Biochemist: How does the starting design, a 93-residue minibinder, sit on its target, an Oceanithermus protein containing an antitoxin Xre/MbcA/ParS-like toxin-binding domain?

Target sequence: MLTPVKELRSKRGRYDTRRIADYLGIPLKQVAEATRVSRQLLYQHPDAPKAQARAAAIERIIADLQTLYGSPEAVRAWMKTPAPVFGDQTAWEMIRLEPQGLEAVEAYVENLKEGNP

Starting binder: MSLREELRIIVKNIYAVYKKDPEAFKKILEEYFGNRAEGIFQYYEEFSEEEAVDDYEEDANDDDELSKEAIETLLLLHSLVLDYMKKHGLKPN

A model of the two together, with the target as the first chain:
Amino acid sequence: MLTPVKELRSKRGRYDTRRIADYLGIPLKQVAEATRVSRQLLYQHPDAPKAQARAAAIERIIADLQTLYGSPEAVRAWMKTPAPVFGDQTAWEMIRLEPQGLEAVEAYVENLKEGNP
Amino acid sequence: MSLREELRIIVKNIYAVYKKDPEAFKKILEEYFGNRAEGIFQYYEEFSEEEAVDDYEEDANDDDELSKEAIETLLLLHSLVLDYMKKHGLKPN
């Protein structure tokens, strides 16, 4: 069963981008890029409402990958390994830098869940 | 004077105090900004003056409530660092 990753939430139950950064082992500034929130705003407000939609999508990708691969280390590796399907970018680079990259990674992970290549 | 030039002056003054006395800067933040102080300190620790100007210019052009709060926070912080500079013989930019 896919459940929210509890440690990614603030005390108010919103997604906390600092906790996402810690989980993935990446700088918070990259989570600002990934959530489309200015860096100084996100550093002051890691659970800013503006970040929530994309943070939720990132959490869903993480939860799905944990189910598929079984460990935080495998999730981190998957997110950071260049792949031909992403034009030799990593999934994390797709999410951060490509205008529709988050949607592309979501779709790819959905196909993995269904056993598709 | 353009918005960006105004922001450059503000940011330059803030960084001057941060660089001169990071512990005093941290205490100012802790006194006035509560649980946001750690994040604000980390921000000035991690980003350059030019990056900060870019970010605040973006926030100044945004209607979002937290973007407005960020600009209000910047202006308050600027006034606090100007006060520090006056008390400690530092010349503002």

Structural biologist: Binder helix 3 lies against target Y43 and Q44, helix 4 meets target S38, R39 and Q40, and helix 5 reaches target H45 and A48. Binder loops touch target K29 and K50. All the structures and outcomes here are computed, not measured. Each candidate is built on the best design so far, the reference, and compared with it.

Biochemist: Take I40K. Binder I40, in helix 3, rests against target Q44. What does lysine do?

Structural biologist: It is expected to hurt badly, and the model finds no reliable placement for the binder. A charged, flexible side chain probably substitutes poorly for a compact hydrophobic one here.

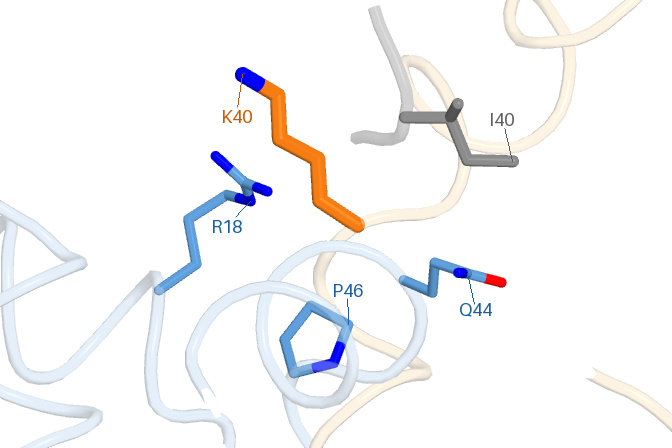
I40K overlaid on the reference pose near target R18, Q44 and P46, with the old side chain gray, the new one orange and target residues blue. In every panel, a dashed line is a polar contact in that particular model; some don't hold up in repeat predictions, and the text doesn't count them.

Biochemist: And D55T? Binder D55, in helix 4, touches target R39 and Q40 and forms a salt bridge with that arginine.

Structural biologist: This candidate is far less likely to bind, by the model, and has no trustworthy pose. Threonine removes the charge and branches near the backbone, so it presumably cannot reproduce aspartate's fit.

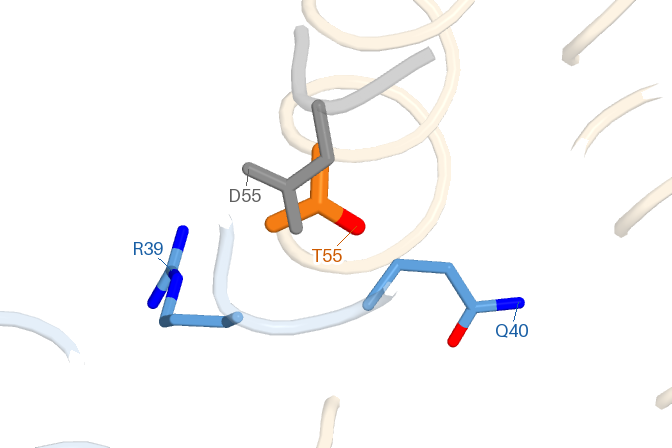
D55T beside target R39 and Q40.

Biochemist: What about Y43F? The binder's Y43, in helix 3, lies against R39, Q40 and Y43 of the target.

Structural biologist: That is expected to enhance affinity, and it enters the reference. Phenylalanine keeps all three neighbors, while binder D55 gains contact with target S38 and hydrogen bonds to the backbone of target R39 and Q40. Removing the hydroxyl may let the aspartate settle closer.

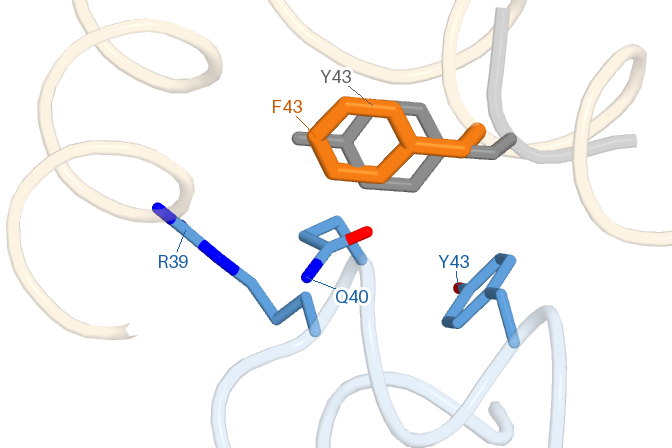
Y43F among target R39, Q40 and Y43.

Biochemist: Suppose I40H, F43H and D59W come together. Binder I40 touches target Q44, the new F43 touches target R39, Q40 and Y43, and binder D59, in helix 4, hydrogen-bonds to target S38 and Q40.

Structural biologist: Predicted affinity falls sharply, and no dependable pose emerges. Two hydrophobic contacts become more polar while a small acid becomes bulky. Any of these could be responsible.

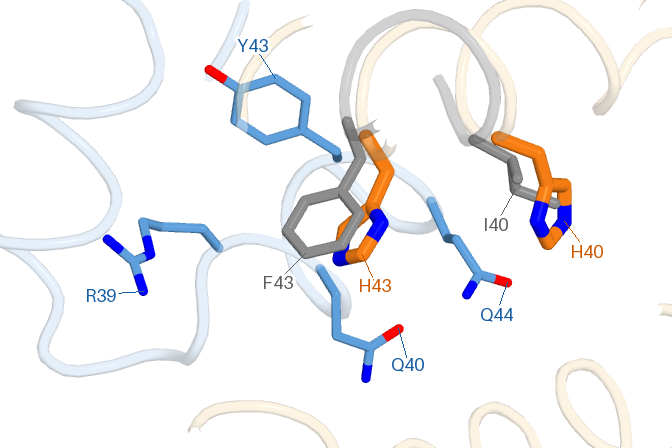
F43H and I40H overlaid on the reference pose near target R39, Q40, Y43 and Q44.

Biochemist: How does D59L fare, replacing the aspartate bonded to target S38 and Q40?

Structural biologist: It is expected to make little difference, so the reference stays. Leucine gives up both hydrogen bonds but rests against target S38. Binder Y56 gains a hydrogen bond to target Q40 and binder D64 a salt bridge to target K50, while the E51 bridge to target R39 and the F43 contact with target Y43 disappear. The gains may offset the losses.

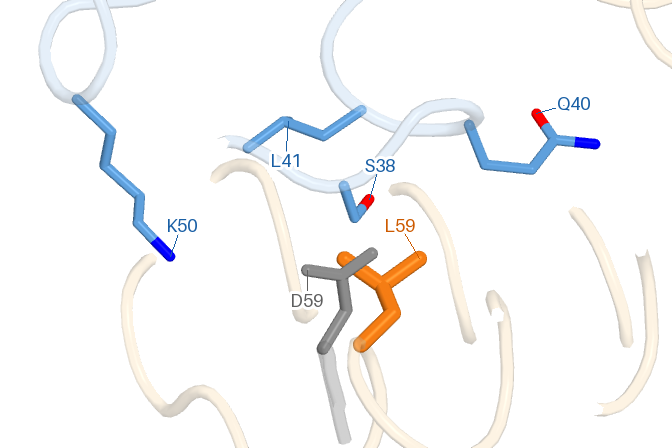
D59L with target S38, Q40, L41 and K50.

Biochemist: Binder Y15, in helix 1, has no steady contact with the target. What happens with Y15F?

Structural biologist: The mutation is expected to help and joins Y43F in the reference. Phenylalanine makes no steady contact either, but binder E51 gains a salt bridge to target K29 and binder E58 meets target S38. Binder F43 leaves target R39, and binder D55 leaves target S38. The effect looks indirect, perhaps through the binder's internal packing.

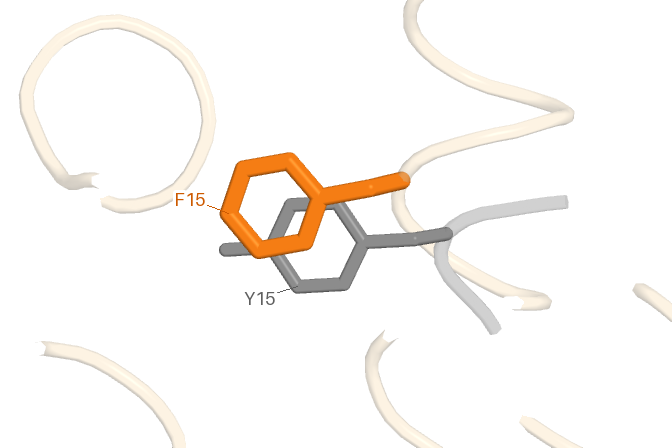
Y15F, with no target residue close enough to draw.

Biochemist: Consider G39Y, Q42F and D55E. In binder helix 3, G39 grazes target R18 and Y43, while Q42 hydrogen-bonds to that arginine and touches that tyrosine. Binder D55 holds target R39 and Q40 through packing, backbone bonds and the salt bridge.

Structural biologist: The trio is expected to hurt severely, and the model cannot dock it convincingly. The new rings could crowd the interface, or the longer glutamate could overshoot the target backbone. This candidate cannot separate those possibilities.

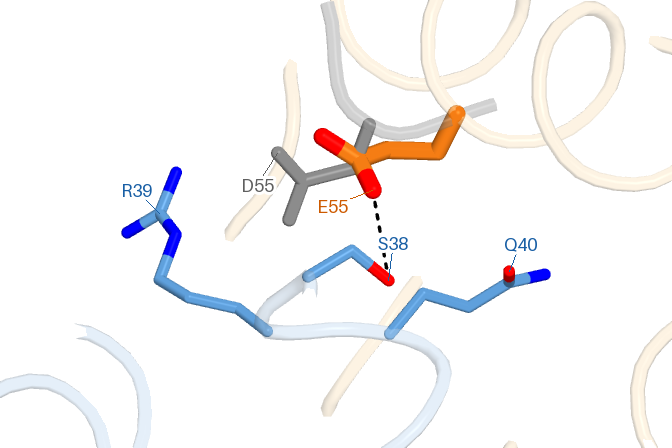
D55E near target S38, R39 and Q40.

Biochemist: What of Y18L, D59S and T73N? Binder Y18, in helix 1, lacks steady target contact, D59 bonds to target S38 and Q40, and T73, in helix 5, brushes target Q44.

Structural biologist: Binding is much less likely, by the model. Binder S59 retains only the bond to target Q40, and L18 stays clear of the target. Binder N73 gains a hydrogen bond to target Q44 as binder R36 loses its own, and the bridge to target K29 goes too. The new bond may be merely an exchange, though no single mutation can be blamed.

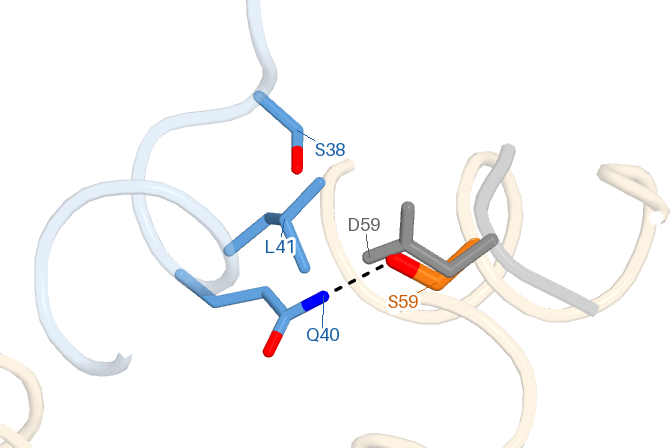
D59S near target S38, Q40 and L41.

Biochemist: And E58Q? Binder E58, in helix 4, leans on target S38.

Structural biologist: It is expected to reduce affinity. Glutamine only skims target S38. Binder F43 regains target R39 and binder D55 regains target S38, but the E51 bridge to target K29 is lost. In this setting, the substitution may shift how the helix sits.

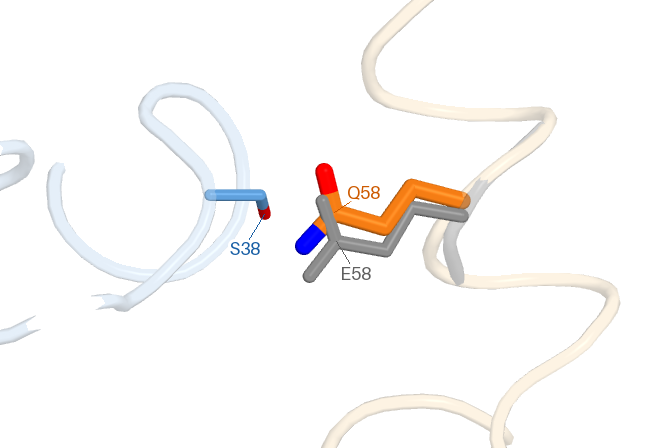
E58Q beside target S38.

Biochemist: Take Q42E, E58K and D64T. Binder Q42 bonds to target R18 and touches target Y43, E58 meets target S38, and D64, in a loop, lies against target K50.

Structural biologist: Together they are expected to hurt greatly. Binder E42 forms a salt bridge with target R18 and still touches target Y43, but K58 only grazes target R36 and S38, and T64 scarcely reaches target K50. The bridge to target K29 and binder E69's bond to target H45 vanish. Losing two acids near a basic surface may outweigh the new pairing.

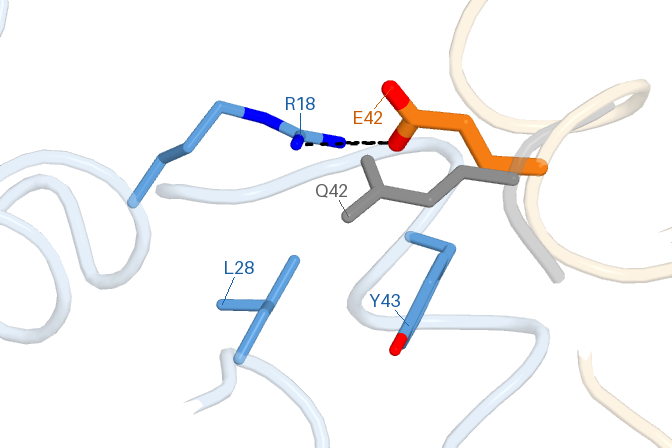
Q42E with target R18, L28 and Y43.

Biochemist: What about G39I, F43S and D59I? Binder G39 skims target R18 and Y43, F43 now touches target Q40 and Y43, and D59 bonds to target S38 and Q40.

Structural biologist: The model makes this candidate far less likely to bind. Binder I39 contacts target Y43 and Q44, I59 contacts target S38 and L41, and S43 keeps only target Y43. Meanwhile, binder I40 loses target Q44, and the hydrogen bonds to target R18 and Y43 break. Adding bulk at 39 while removing the ring at 43 plausibly reseats helix 3, but the individual effects are unresolved.

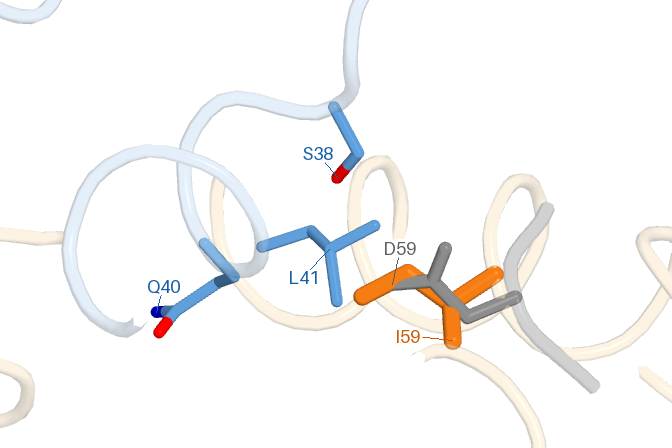
D59I near target S38, Q40 and L41.

Biochemist: How about K20N, in binder helix 1, where the lysine makes no steady target contact?

Structural biologist: Expected affinity goes down. Asparagine makes none either, yet the bridge to target K29 and binder E58's contact with target S38 are lost, while binder F43 and D55 regain target R39 and S38, respectively. No direct contact explains this.

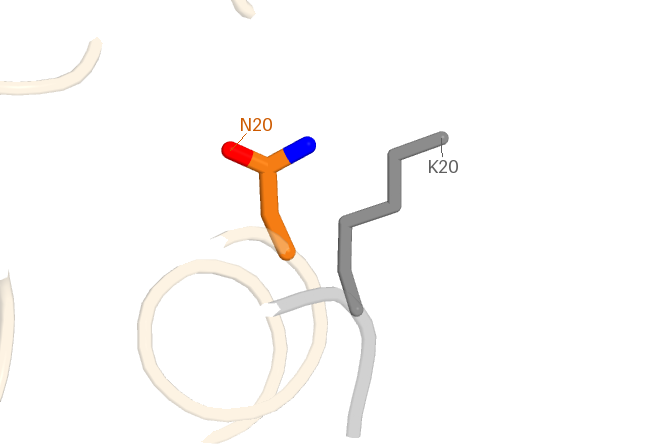
K20N, with no target residue near enough to show.

Biochemist: And S48T? This binder loop serine also lacks a steady partner on the target.

Structural biologist: It is expected to hurt. Threonine finds no partner, and the same K29 bridge and S38 contact disappear as binder F43 returns to target R39. Branching might alter the loop, but the contacts leave the cause open.

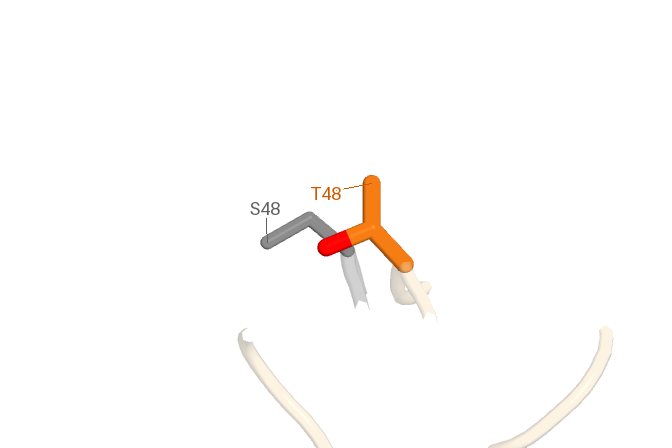
S48T, with no target residue within drawing range.

Biochemist: What does D59N do to the position that hydrogen-bonds to target S38 and Q40?

Structural biologist: A large reduction in affinity is predicted. Asparagine keeps only the bond to target S38. Binder F43 trades target Y43 for R39, and binder E51 swaps its bridge to target K29 for a backbone hydrogen bond with target R39. Lost charge or bonding cannot be the whole explanation, since leucine was tolerated here, albeit before Y15F.

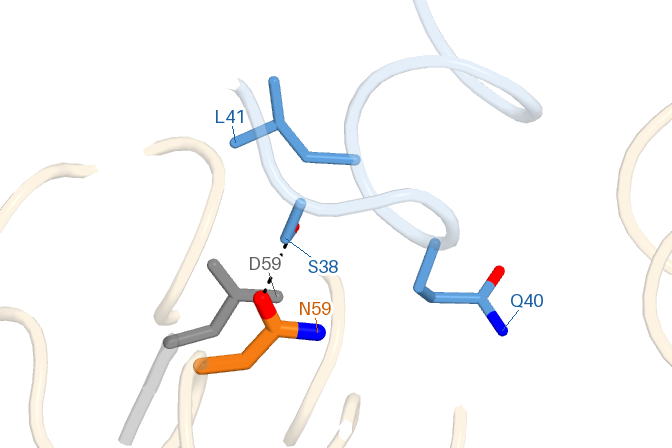
D59N beside target S38, Q40 and L41.

Biochemist: Suppose K20N, S48T and E58Q are combined. Binder K20 and S48 have no steady target contacts, and E58 touches target S38.

Structural biologist: This candidate is more likely to bind, by the model, and all three mutations pass into the reference, although each alone was expected to hurt. Binder Q58 rests on target S38, while N20 and T48 still have no steady partners. The bridge to target K29 survives, and binder D64 gains one to target K50. Those bridges may contribute, but why the combination preserves the first is unclear.

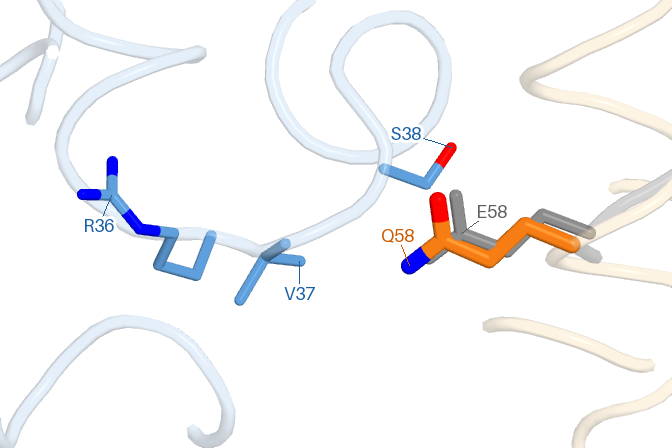
E58Q with target R36, V37 and S38.

Biochemist: What about F47Y? Binder F47, in the loop after helix 3, nestles against target K29, R39 and Y43.

Structural biologist: That is expected to reduce affinity drastically, leaving no credible pose. The ring probably occupies a snug site with no room or bonding partner for a hydroxyl.

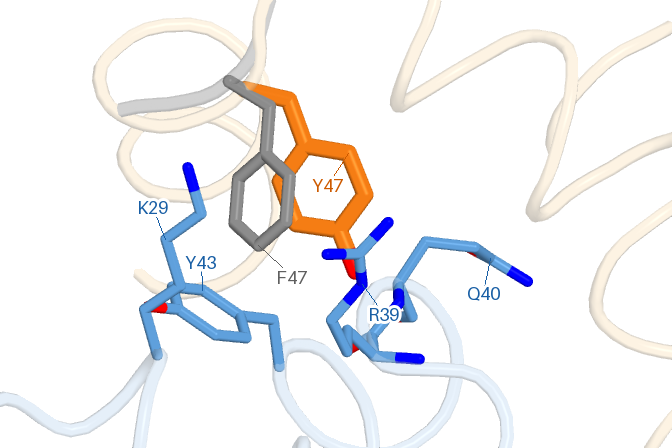
F47Y overlaid on the reference pose among target K29, R39, Q40 and Y43.

Biochemist: And A70Y? Binder A70, in helix 5, makes only glancing contact with target Q40.

Structural biologist: It is expected to hurt considerably, and the binder's placement becomes uncertain. A large ring probably overfills the space alanine leaves.

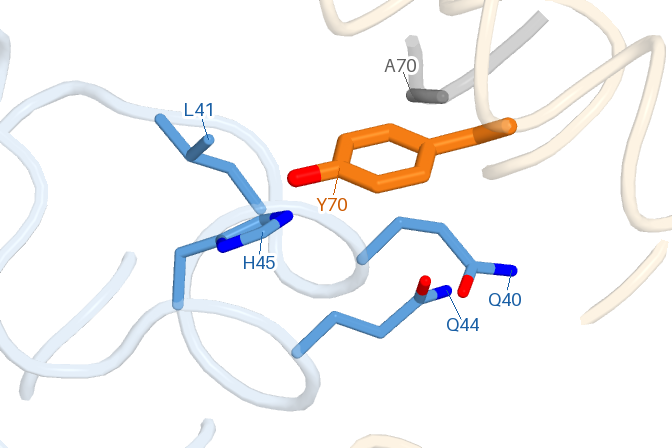
A70Y near target Q40, L41, Q44 and H45.

Biochemist: Which design comes out best overall?

Structural biologist: The one carrying Y15F, K20N, Y43F, S48T and E58Q. By the model, it is far more likely to bind than the start, and its interface is predicted with confidence.

Final binder: MSLREELRIIVKNIFAVYKNDPEAFKKILEEYFGNRAEGIFQFYEEFTEEEAVDDYEQDANDDDELSKEAIETLLLLHSLVLDYMKKHGLKPN

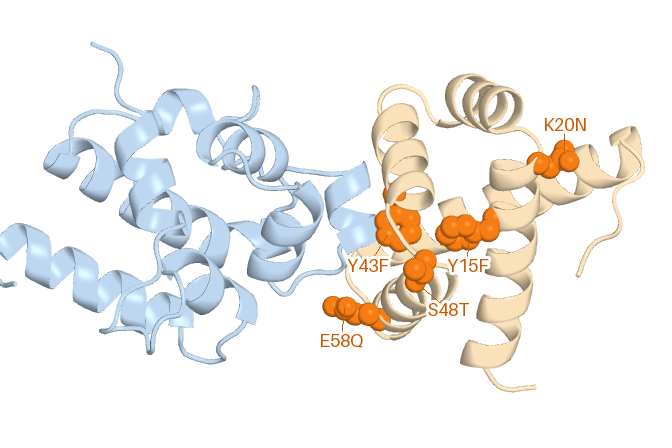
The final complex, with the target pale blue, the binder pale orange and side chains that differ from the start as orange spheres.

Biochemist: So what does this target want from a binder?

Structural biologist: The predictions favor a hydrophobic center: binder I40 against target Q44, F43 against target Q40 and Y43, and F47 against target K29, R39 and Y43. At both ring positions, phenylalanine is preferred to tyrosine.

Around it, they favor acids facing the target's basic residues. Binder D55 pairs with target R39 and bonds to the nearby backbone, E51 pairs with target K29, and D62 and D64 pair with target K50. Binder R36, Q42, E46 and E69 add hydrogen bonds to target Q44, R18, Y43 and H45, respectively. Binder D59 bonds to target S38 and Q40, and only leucine proved a comparable substitute.

They disfavor lysine at binder position 40, threonine at 55, asparagine at 59 and a bulky ring at 70. Away from the interface they favor F15, while N20 and T48 are favored only as tested together with Q58, so mutations need judging in combination as well as alone.